Mutating a minibinder against a PurE domain-containing protein

The target is a PurE domain-containing protein from Bacteroidota: MSQVAIIMGSKSDFNIMKEAIDVLESFGVKLKYDIVSAHRTPKKMIEYATNAEKNGIKVIIAGAGGAAHLPGMVASITSLPVMEYLLNLETQLMAGIQFYQSFKCLEEFL

The starting binder, our first baseline, is: MSEQFLILAILLASAAIMSAAFGNMRIKFNIPPDGGPVSREELLKIRKEFKRFFKRQRKRIEKIKDPKIRRRQLKHLREHEEVVEKVFQKMLDS

The predicted pose of the binder on its target:
Amino acid sequence: MSQVAIIMGSKSDFNIMKEAIDVLESFGVKLKYDIVSAHRTPKKMIEYATNAEKNGIKVIIAGAGGAAHLPGMVASITSLPVMEYLLNLETQLMAGIQFYQSFKCLEEFL
Amino acid sequence: MSEQFLILAILLASAAIMSAAFGNMRIKFNIPPDGGPVSREELLKIRKEFKRFFKRQRKRIEKIKDPKIRRRQLKHLREHEEVVEKVFQKMLDS
């Protein structure tokens, strides 16, 4: 039964999110991942967030570039911890990368 | 697999995402064979590696020329670091 769900807003986010997938798999963590567009597939996003806990998921890791709405919308629907990553790297070549992170609550695991 | 082990794995996955956005870094740790509780000594070692990771990310963010972006990124890094430290403190206090 998967314990961690990794979701991303588009296929272009996969190379960054794969780094997390590889780490979790190397530790033997059971995970699943999917592309979930809040704009193009809003029903899939709502169903994913609504059903995650029932399906055994304990933490959601969500990454999105562009409009960057996916992680926040998922966090508003589920009571599970959501680790949010904004992957918009517009200034990467100019020596700066923007990270936005918000947690619902990791304290619930402890 | 203990919840402490799962949380540690998630924190390391978080660091991997942040490293990939900056284009470089791996963190390696000894993992208990069956996912049992991580010893206090191993927890302290992992916390030290996170402190080194946050120090390196701070140095990279300090090189951002736009002061508004630099300040925002430093604020986000400090907030993430505070969460990580709270998690480690709870594990070490248990």

All structures and outcomes here are computed predictions, untested by experiment.

Were the binder to carry valine in place of Ala9, how would it fare? Likely far worse than the baseline. Ala9, in the first helix, rests against the target's Phe27. With the branched valine, no reliable bound structure emerges, so there are no new contacts to explain the loss.

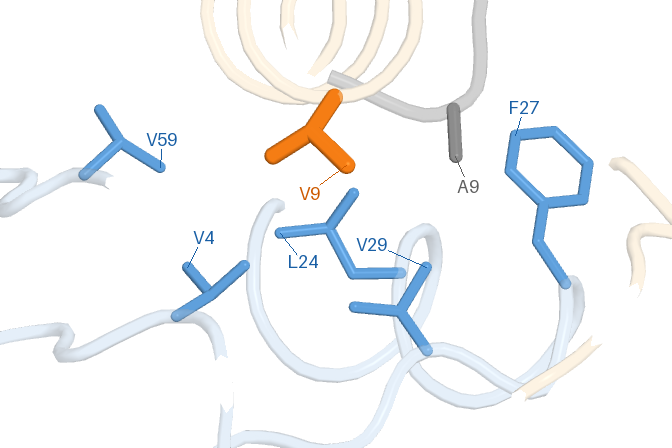
Valine in place of Ala9 near target Leu24, Phe27 and Val29, with the old side chain gray, the new one orange and target residues blue. These views use one predicted model apiece and draw its polar contacts as dashes; only those that persist from model to model count as bonds in the text.

Do threonine in place of Ser14, arginine in place of Ala16, lysine in place of Ile17 and asparagine in place of Lys90 enhance or reduce affinity? They are expected to reduce it. The binder shifts, and position 14 loses its hydrogen bond to target Tyr85. Lys17 meets target Glu19 but gives up isoleucine's contacts with target Met17 and Ala20. A charge may suit that nonpolar patch poorly, though no mutation is tested alone.

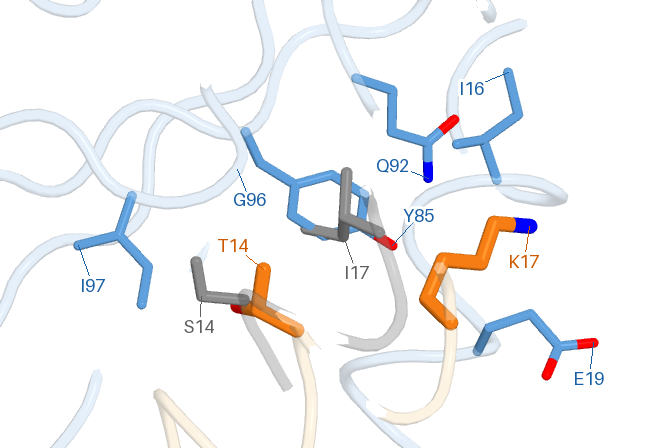
Lysine in place of Ile17 and threonine in place of Ser14 near target Glu19 and Tyr85, with the old binder overlaid on the new pose.

Does arginine in place of Lys86 favor or disfavor binding? It is predicted to do neither. In the third helix, a glancing contact with target Glu107 becomes a salt bridge, perhaps worth little because water competes for both charges. The baseline stays.

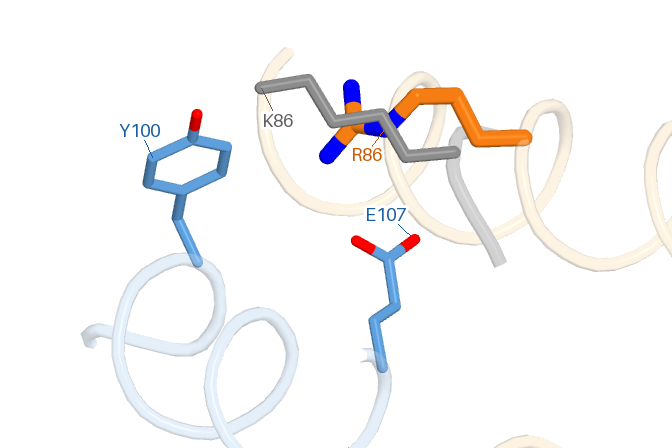
Arginine in place of Lys86 near target Tyr100 and Glu107.

Is a variant with aspartate in place of Leu12, tyrosine in place of Phe22, glutamine in place of Ile69 and valine in place of Gln73 worse at binding? Yes, it is predicted to be far worse, and it has no dependable placement. Of the replaced residues, only Leu12 sits firmly against the target, at Phe27. A carboxylate beside that ring is a plausible but unproven cause.

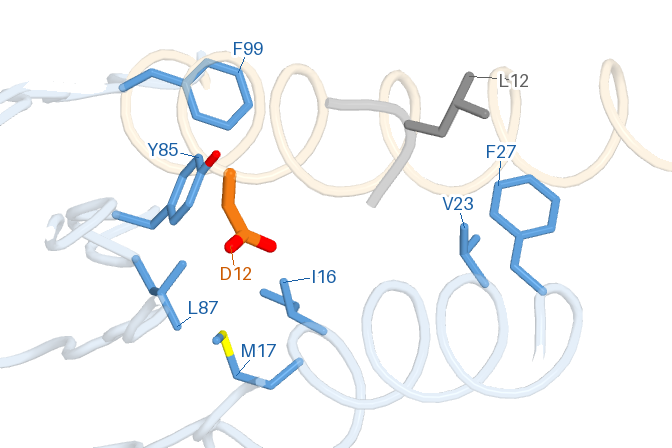
Aspartate in place of Leu12, overlaid on the earlier pose near target Val23 and Phe27.

Should lysine in place of Leu11 with glutamate in place of Lys48 be considered a downgrade? Yes, a large predicted downgrade, leaving the complex uncertain. Leu11 only grazes target Leu106, and Lys48, in the second helix, has no lasting target contact, so the contacts explain little.

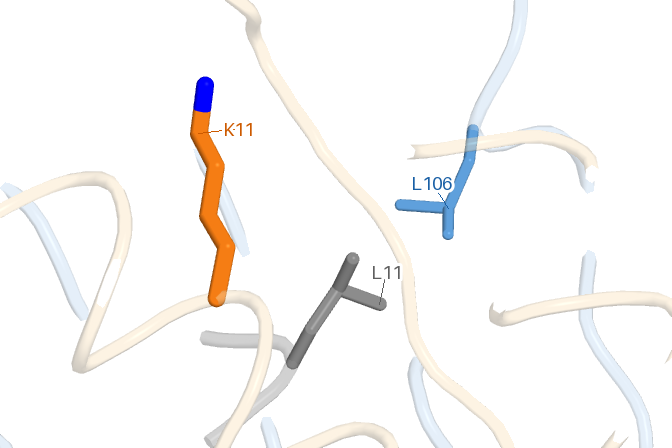
Lysine in place of Leu11, overlaid on the earlier pose near target Leu106.

Do aspartate in place of Glu3 and lysine in place of Leu12 hurt or help? They help predicted binding, and both enter the baseline. Glu3 only brushes target Phe109, whereas Asp3 settles against it and forms a salt bridge with target Lys58. Lys12 keeps the contact with target Phe27 and adds Val23, plausibly because lysine offers a hydrocarbon stretch while holding its charge at the tip. The binder's Leu6 and Leu11 also gain contacts with target Phe109 and Phe103, respectively. Neither mutation can claim the credit alone.

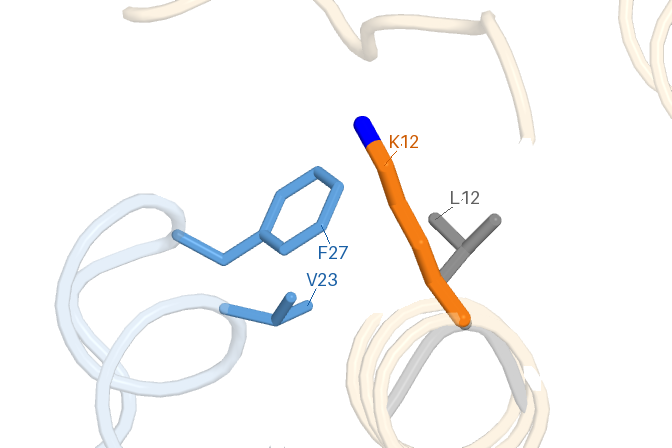
Lysine in place of Leu12 near target Val23 and Phe27.

How would the binder fare with glutamate in place of Leu6 and isoleucine in place of Val83? Likely far worse, with no trustworthy bound arrangement. Leu6 lies against target Val29, Lys58 and Phe109, and Val83 against target Phe103. Putting a charge into leucine's largely nonpolar setting seems the harsher change, but either could contribute.

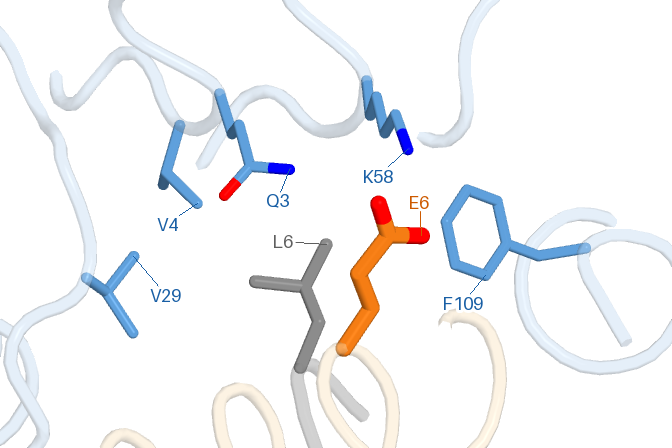
Glutamate in place of Leu6, overlaid on the earlier pose near target Val29, Lys58 and Phe109.

Is methionine in place of Ala9 affinity-enhancing or affinity-reducing? It is expected to be reducing. Met9 still touches target Phe27, but the binder's Leu6, Ala13 and Ile31 lose their respective contacts with target Val29, Val23 and Phe27. The longer side chain may push its neighbors away, outweighing a new contact between binder His80 and target Phe99.

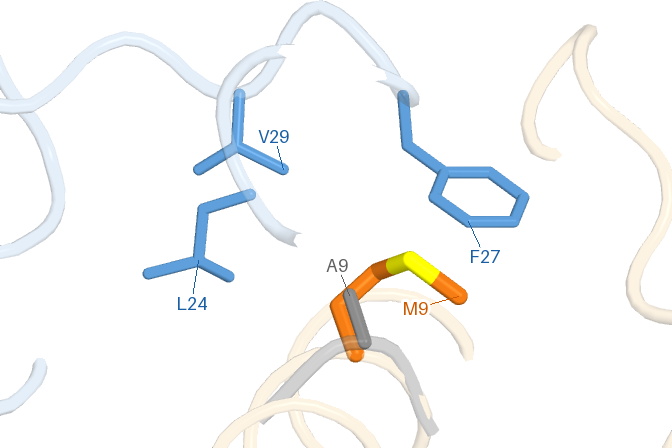
Methionine in place of Ala9 near target Leu24, Phe27 and Val29.

Do valine in place of Ala13 and leucine in place of Arg26 favor or disfavor binding? They strongly disfavor it in the prediction, which yields no convincing complex. Ala13 nestles among target Ala20, Val23 and Leu24, where valine may not fit. Leucine also cannot keep the salt bridge from loop residue Arg26 to target Glu19, so there are two possible causes.

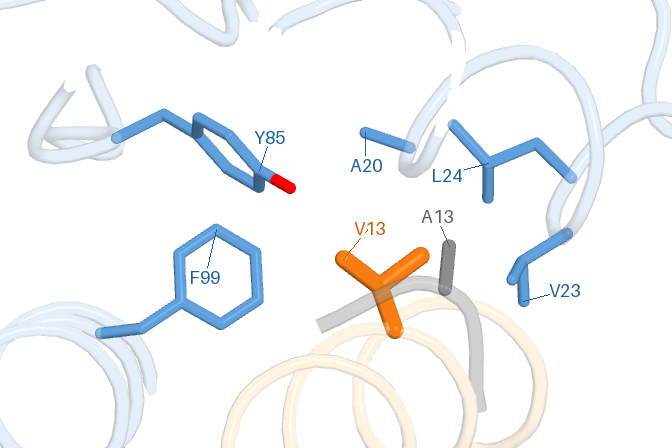
Valine in place of Ala13 near target Ala20, Val23 and Leu24.

Is the variant with histidine in place of Val83 worse at binding than the baseline? No, they are predicted to be comparable, and it is not kept. His83 retains target Phe103 and adds Tyr100. The binder shifts, however, and its Ala21, His76 and His80 lose contacts, so gains and losses may cancel.

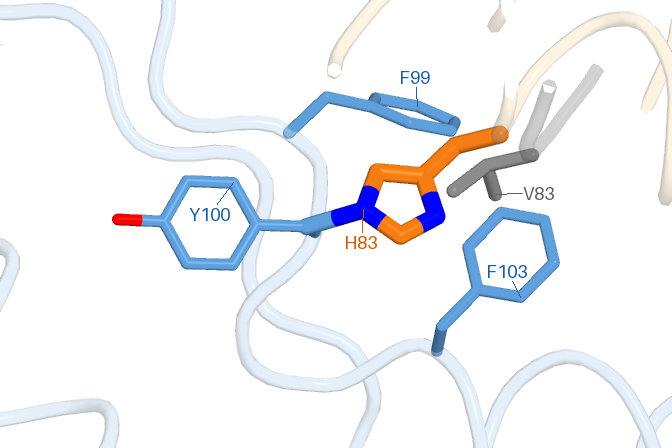
Histidine in place of Val83 near target Tyr100 and Phe103.

Is tryptophan in place of Ser14 a downgrade? No, it is a predicted upgrade and joins the baseline. Serine offers a hydrogen bond to target Tyr85. Tryptophan lies against target Met83 and Tyr85 while hydrogen bonding to that tyrosine through its backbone. The binder resettles, bringing its Ile10 against target Ile61 and its Phe22 against target Leu87. Although some other contacts go, the broad ring probably covers this hydrophobic surface better than serine can.

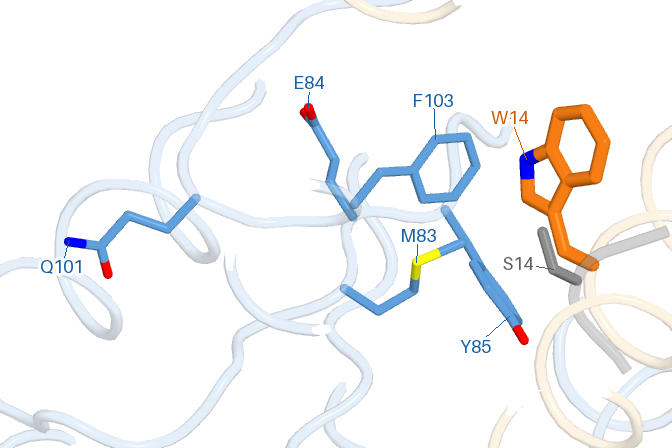
Tryptophan in place of Ser14 near target Met83, Tyr85 and Phe103.

Were the binder to carry tryptophan in place of Ala21 and tyrosine in place of Lys90, how would it fare? Likely far worse. At the end of the first helix, Ala21 skims target Ile16, while Trp21 presses against both Ile16 and Leu89. Position 90 trades target Glu107 for Leu110. The binder shifts and its Phe22 and Val83 lose contacts, suggesting that the added bulk disturbs the wider fit.

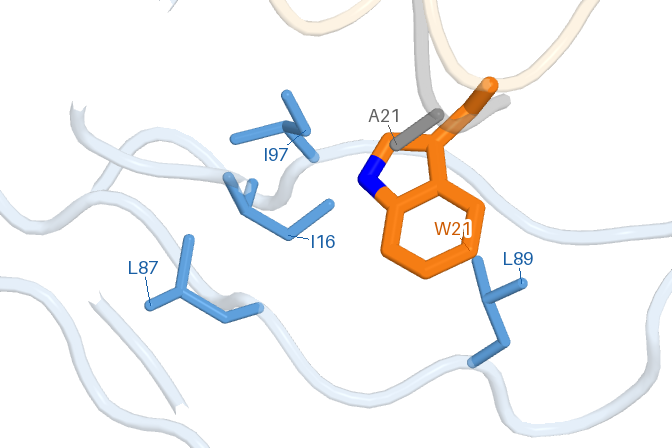
Tryptophan in place of Ala21 near target Ile16 and Leu89.

Do serine in place of Met18 and leucine in place of Phe54 enhance or reduce affinity? They are expected to reduce it greatly. Position 18 swaps a faint contact with target Leu86 for one with Gln92, and position 54 has no steady target contact either way. Contacts with target Glu19 and Leu87 disappear elsewhere, but hardly explain so large a drop. The binder's own fold may suffer.

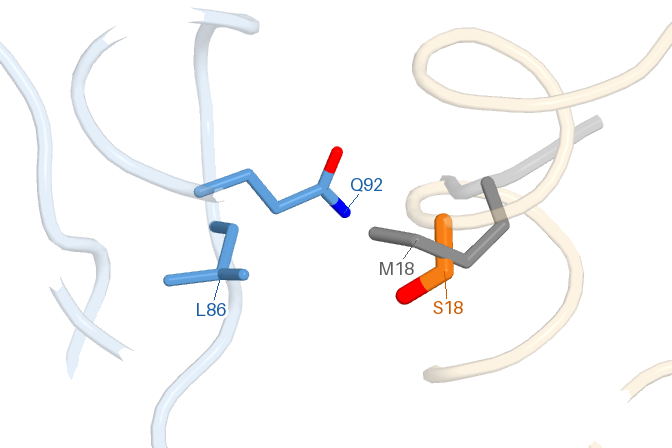
Serine in place of Met18 near target Leu86 and Gln92.

Do valine in place of Ala9 and aspartate in place of Phe22 favor or disfavor binding? Together they are predicted to do neither, and the baseline stands. Val9 reaches target Leu24 and Val29 as well as Phe27, while Asp22 gives up phenylalanine's hold on target Leu86 through Leu89 and Gln92. These effects may offset each other. Valine alone fares far worse in the starting design, so its effect appears to depend on the surrounding sequence.

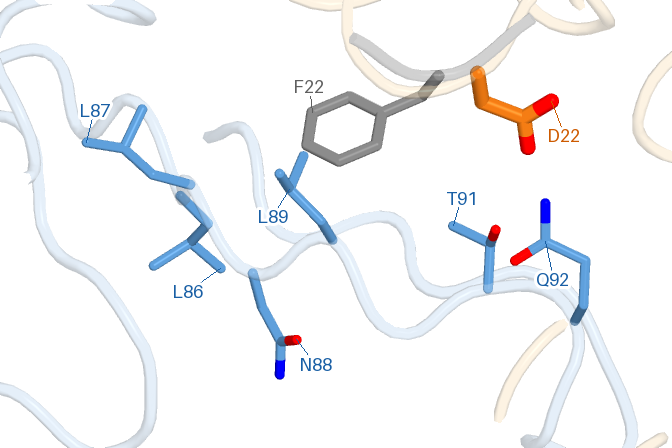
Aspartate in place of Phe22 near target Leu86, Leu87, Asn88, Leu89 and Gln92.

Is the variant with glutamate in place of Met1 and serine in place of Ala21 worse at binding? Yes, far worse by prediction. Glu1 loses methionine's contact with target Val29, and Ser21 makes only faint contacts. As the binder moves, its Ile10 and Ile17 part from target Ile61 and Met17, respectively. Lost hydrophobic contact may be responsible, though the mutations cannot be separated.

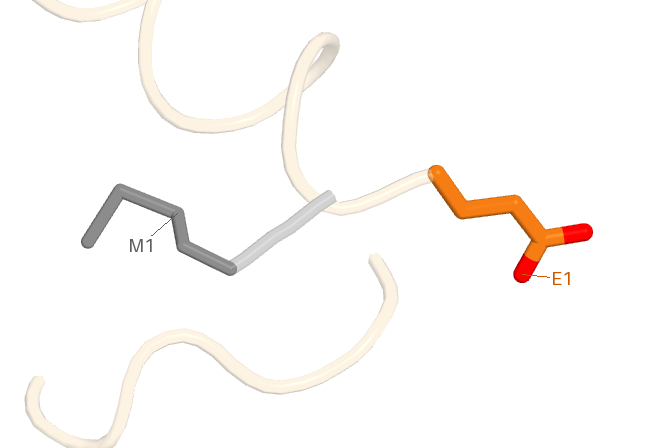
Glutamate in place of Met1, with the old binder overlaid on the new pose and no target residue near enough to draw.

Do valine in place of Ile7, glutamine in place of Glu79, arginine in place of His80 and histidine in place of Val83 amount to a downgrade? No, they are a predicted upgrade, and all enter the baseline. Val7 keeps target Phe109 and Leu110 and adds Leu106. Position 80 moves from target Ile97, Gln98 and Phe99 to Phe103, while position 79 remains without a steady contact. His83 keeps target Phe103 and Lys104 and adds a hydrogen bond to Glu107, which valine's side chain cannot make. The fit to this target helix seems improved, but histidine alone is neutral on an earlier baseline, so the credit stays with the set.

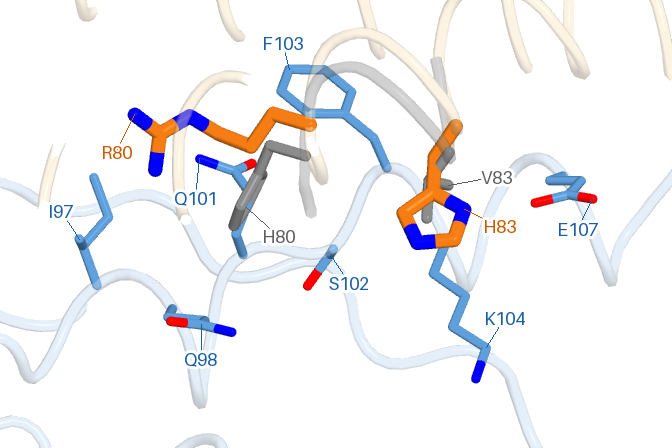
Arginine in place of His80 and histidine in place of Val83 near target Phe103, Lys104 and Glu107.

Do valine in place of Asp3, isoleucine in place of Ala13, arginine in place of His76 and glutamine in place of Arg80 hurt or help? They hurt predicted binding badly, leaving no credible placement. Valine cannot form Asp3's salt bridge to target Lys58, and isoleucine may crowd Ala13's niche among target Ala20, Val23, Leu24 and Tyr85. His76 and Arg80 also touch the target, at Ala95 and Phe103, so any of these mutations could matter.

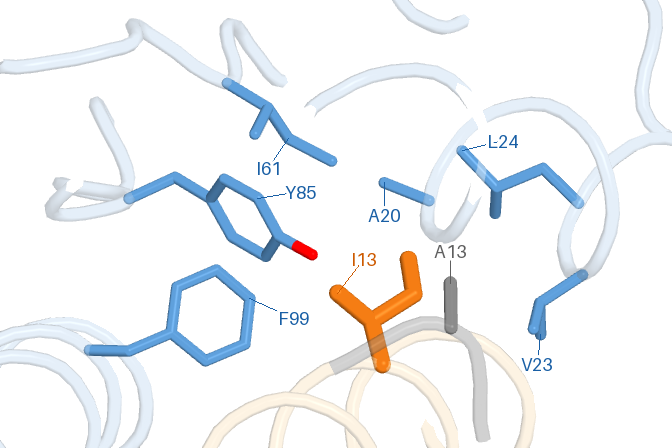
Isoleucine in place of Ala13 near target Ala20, Val23, Leu24 and Tyr85.

The best design, predicted to bind far better than the start, carries Asp3, Val7, Lys12, Trp14, Gln79, Arg80 and His83: MSDQFLVLAILKAWAAIMSAAFGNMRIKFNIPPDGGPVSREELLKIRKEFKRFFKRQRKRIEKIKDPKIRRRQLKHLRQREEHVEKVFQKMLDS

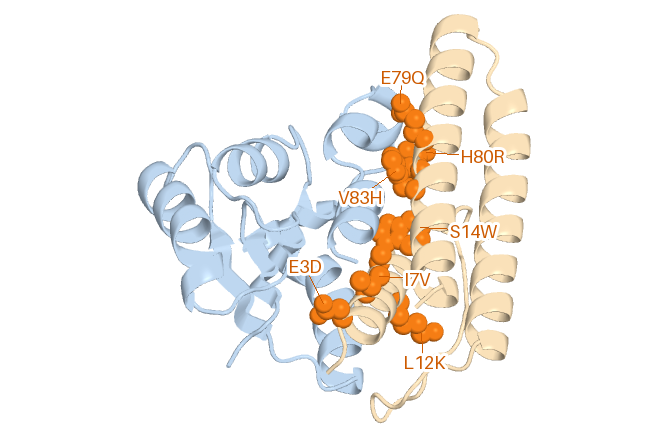
The final complex, with the target pale blue, the binder pale orange and side chains that differ from the start as orange spheres.

The predictions favor a binder whose first helix presents a hydrophobic face, with Leu6, Val7, Ile10, Leu11 and Ile17 meeting the target's nonpolar side chains. The clearest single gain is a large aromatic at position 14, against target Met83 and Tyr85. Charge is accommodated where it has a partner or a long reach, as in the jointly introduced Asp3, by target Lys58, and Lys12, by target Phe27. In the third helix, the favored combination sets Arg80 and His83 against target Phe103, with a hydrogen bond from histidine to target Glu107.

The predictions also favor keeping binder positions 9 and 13 small, although valine at 9 is tolerated in one setting. On the less certain evidence of combined mutations, they argue against charges at binder positions 1, 6, 11 and 17, aspartate at 12, bulk at 21, and replacing Met18 and Phe54 merely because they make little contact with the target.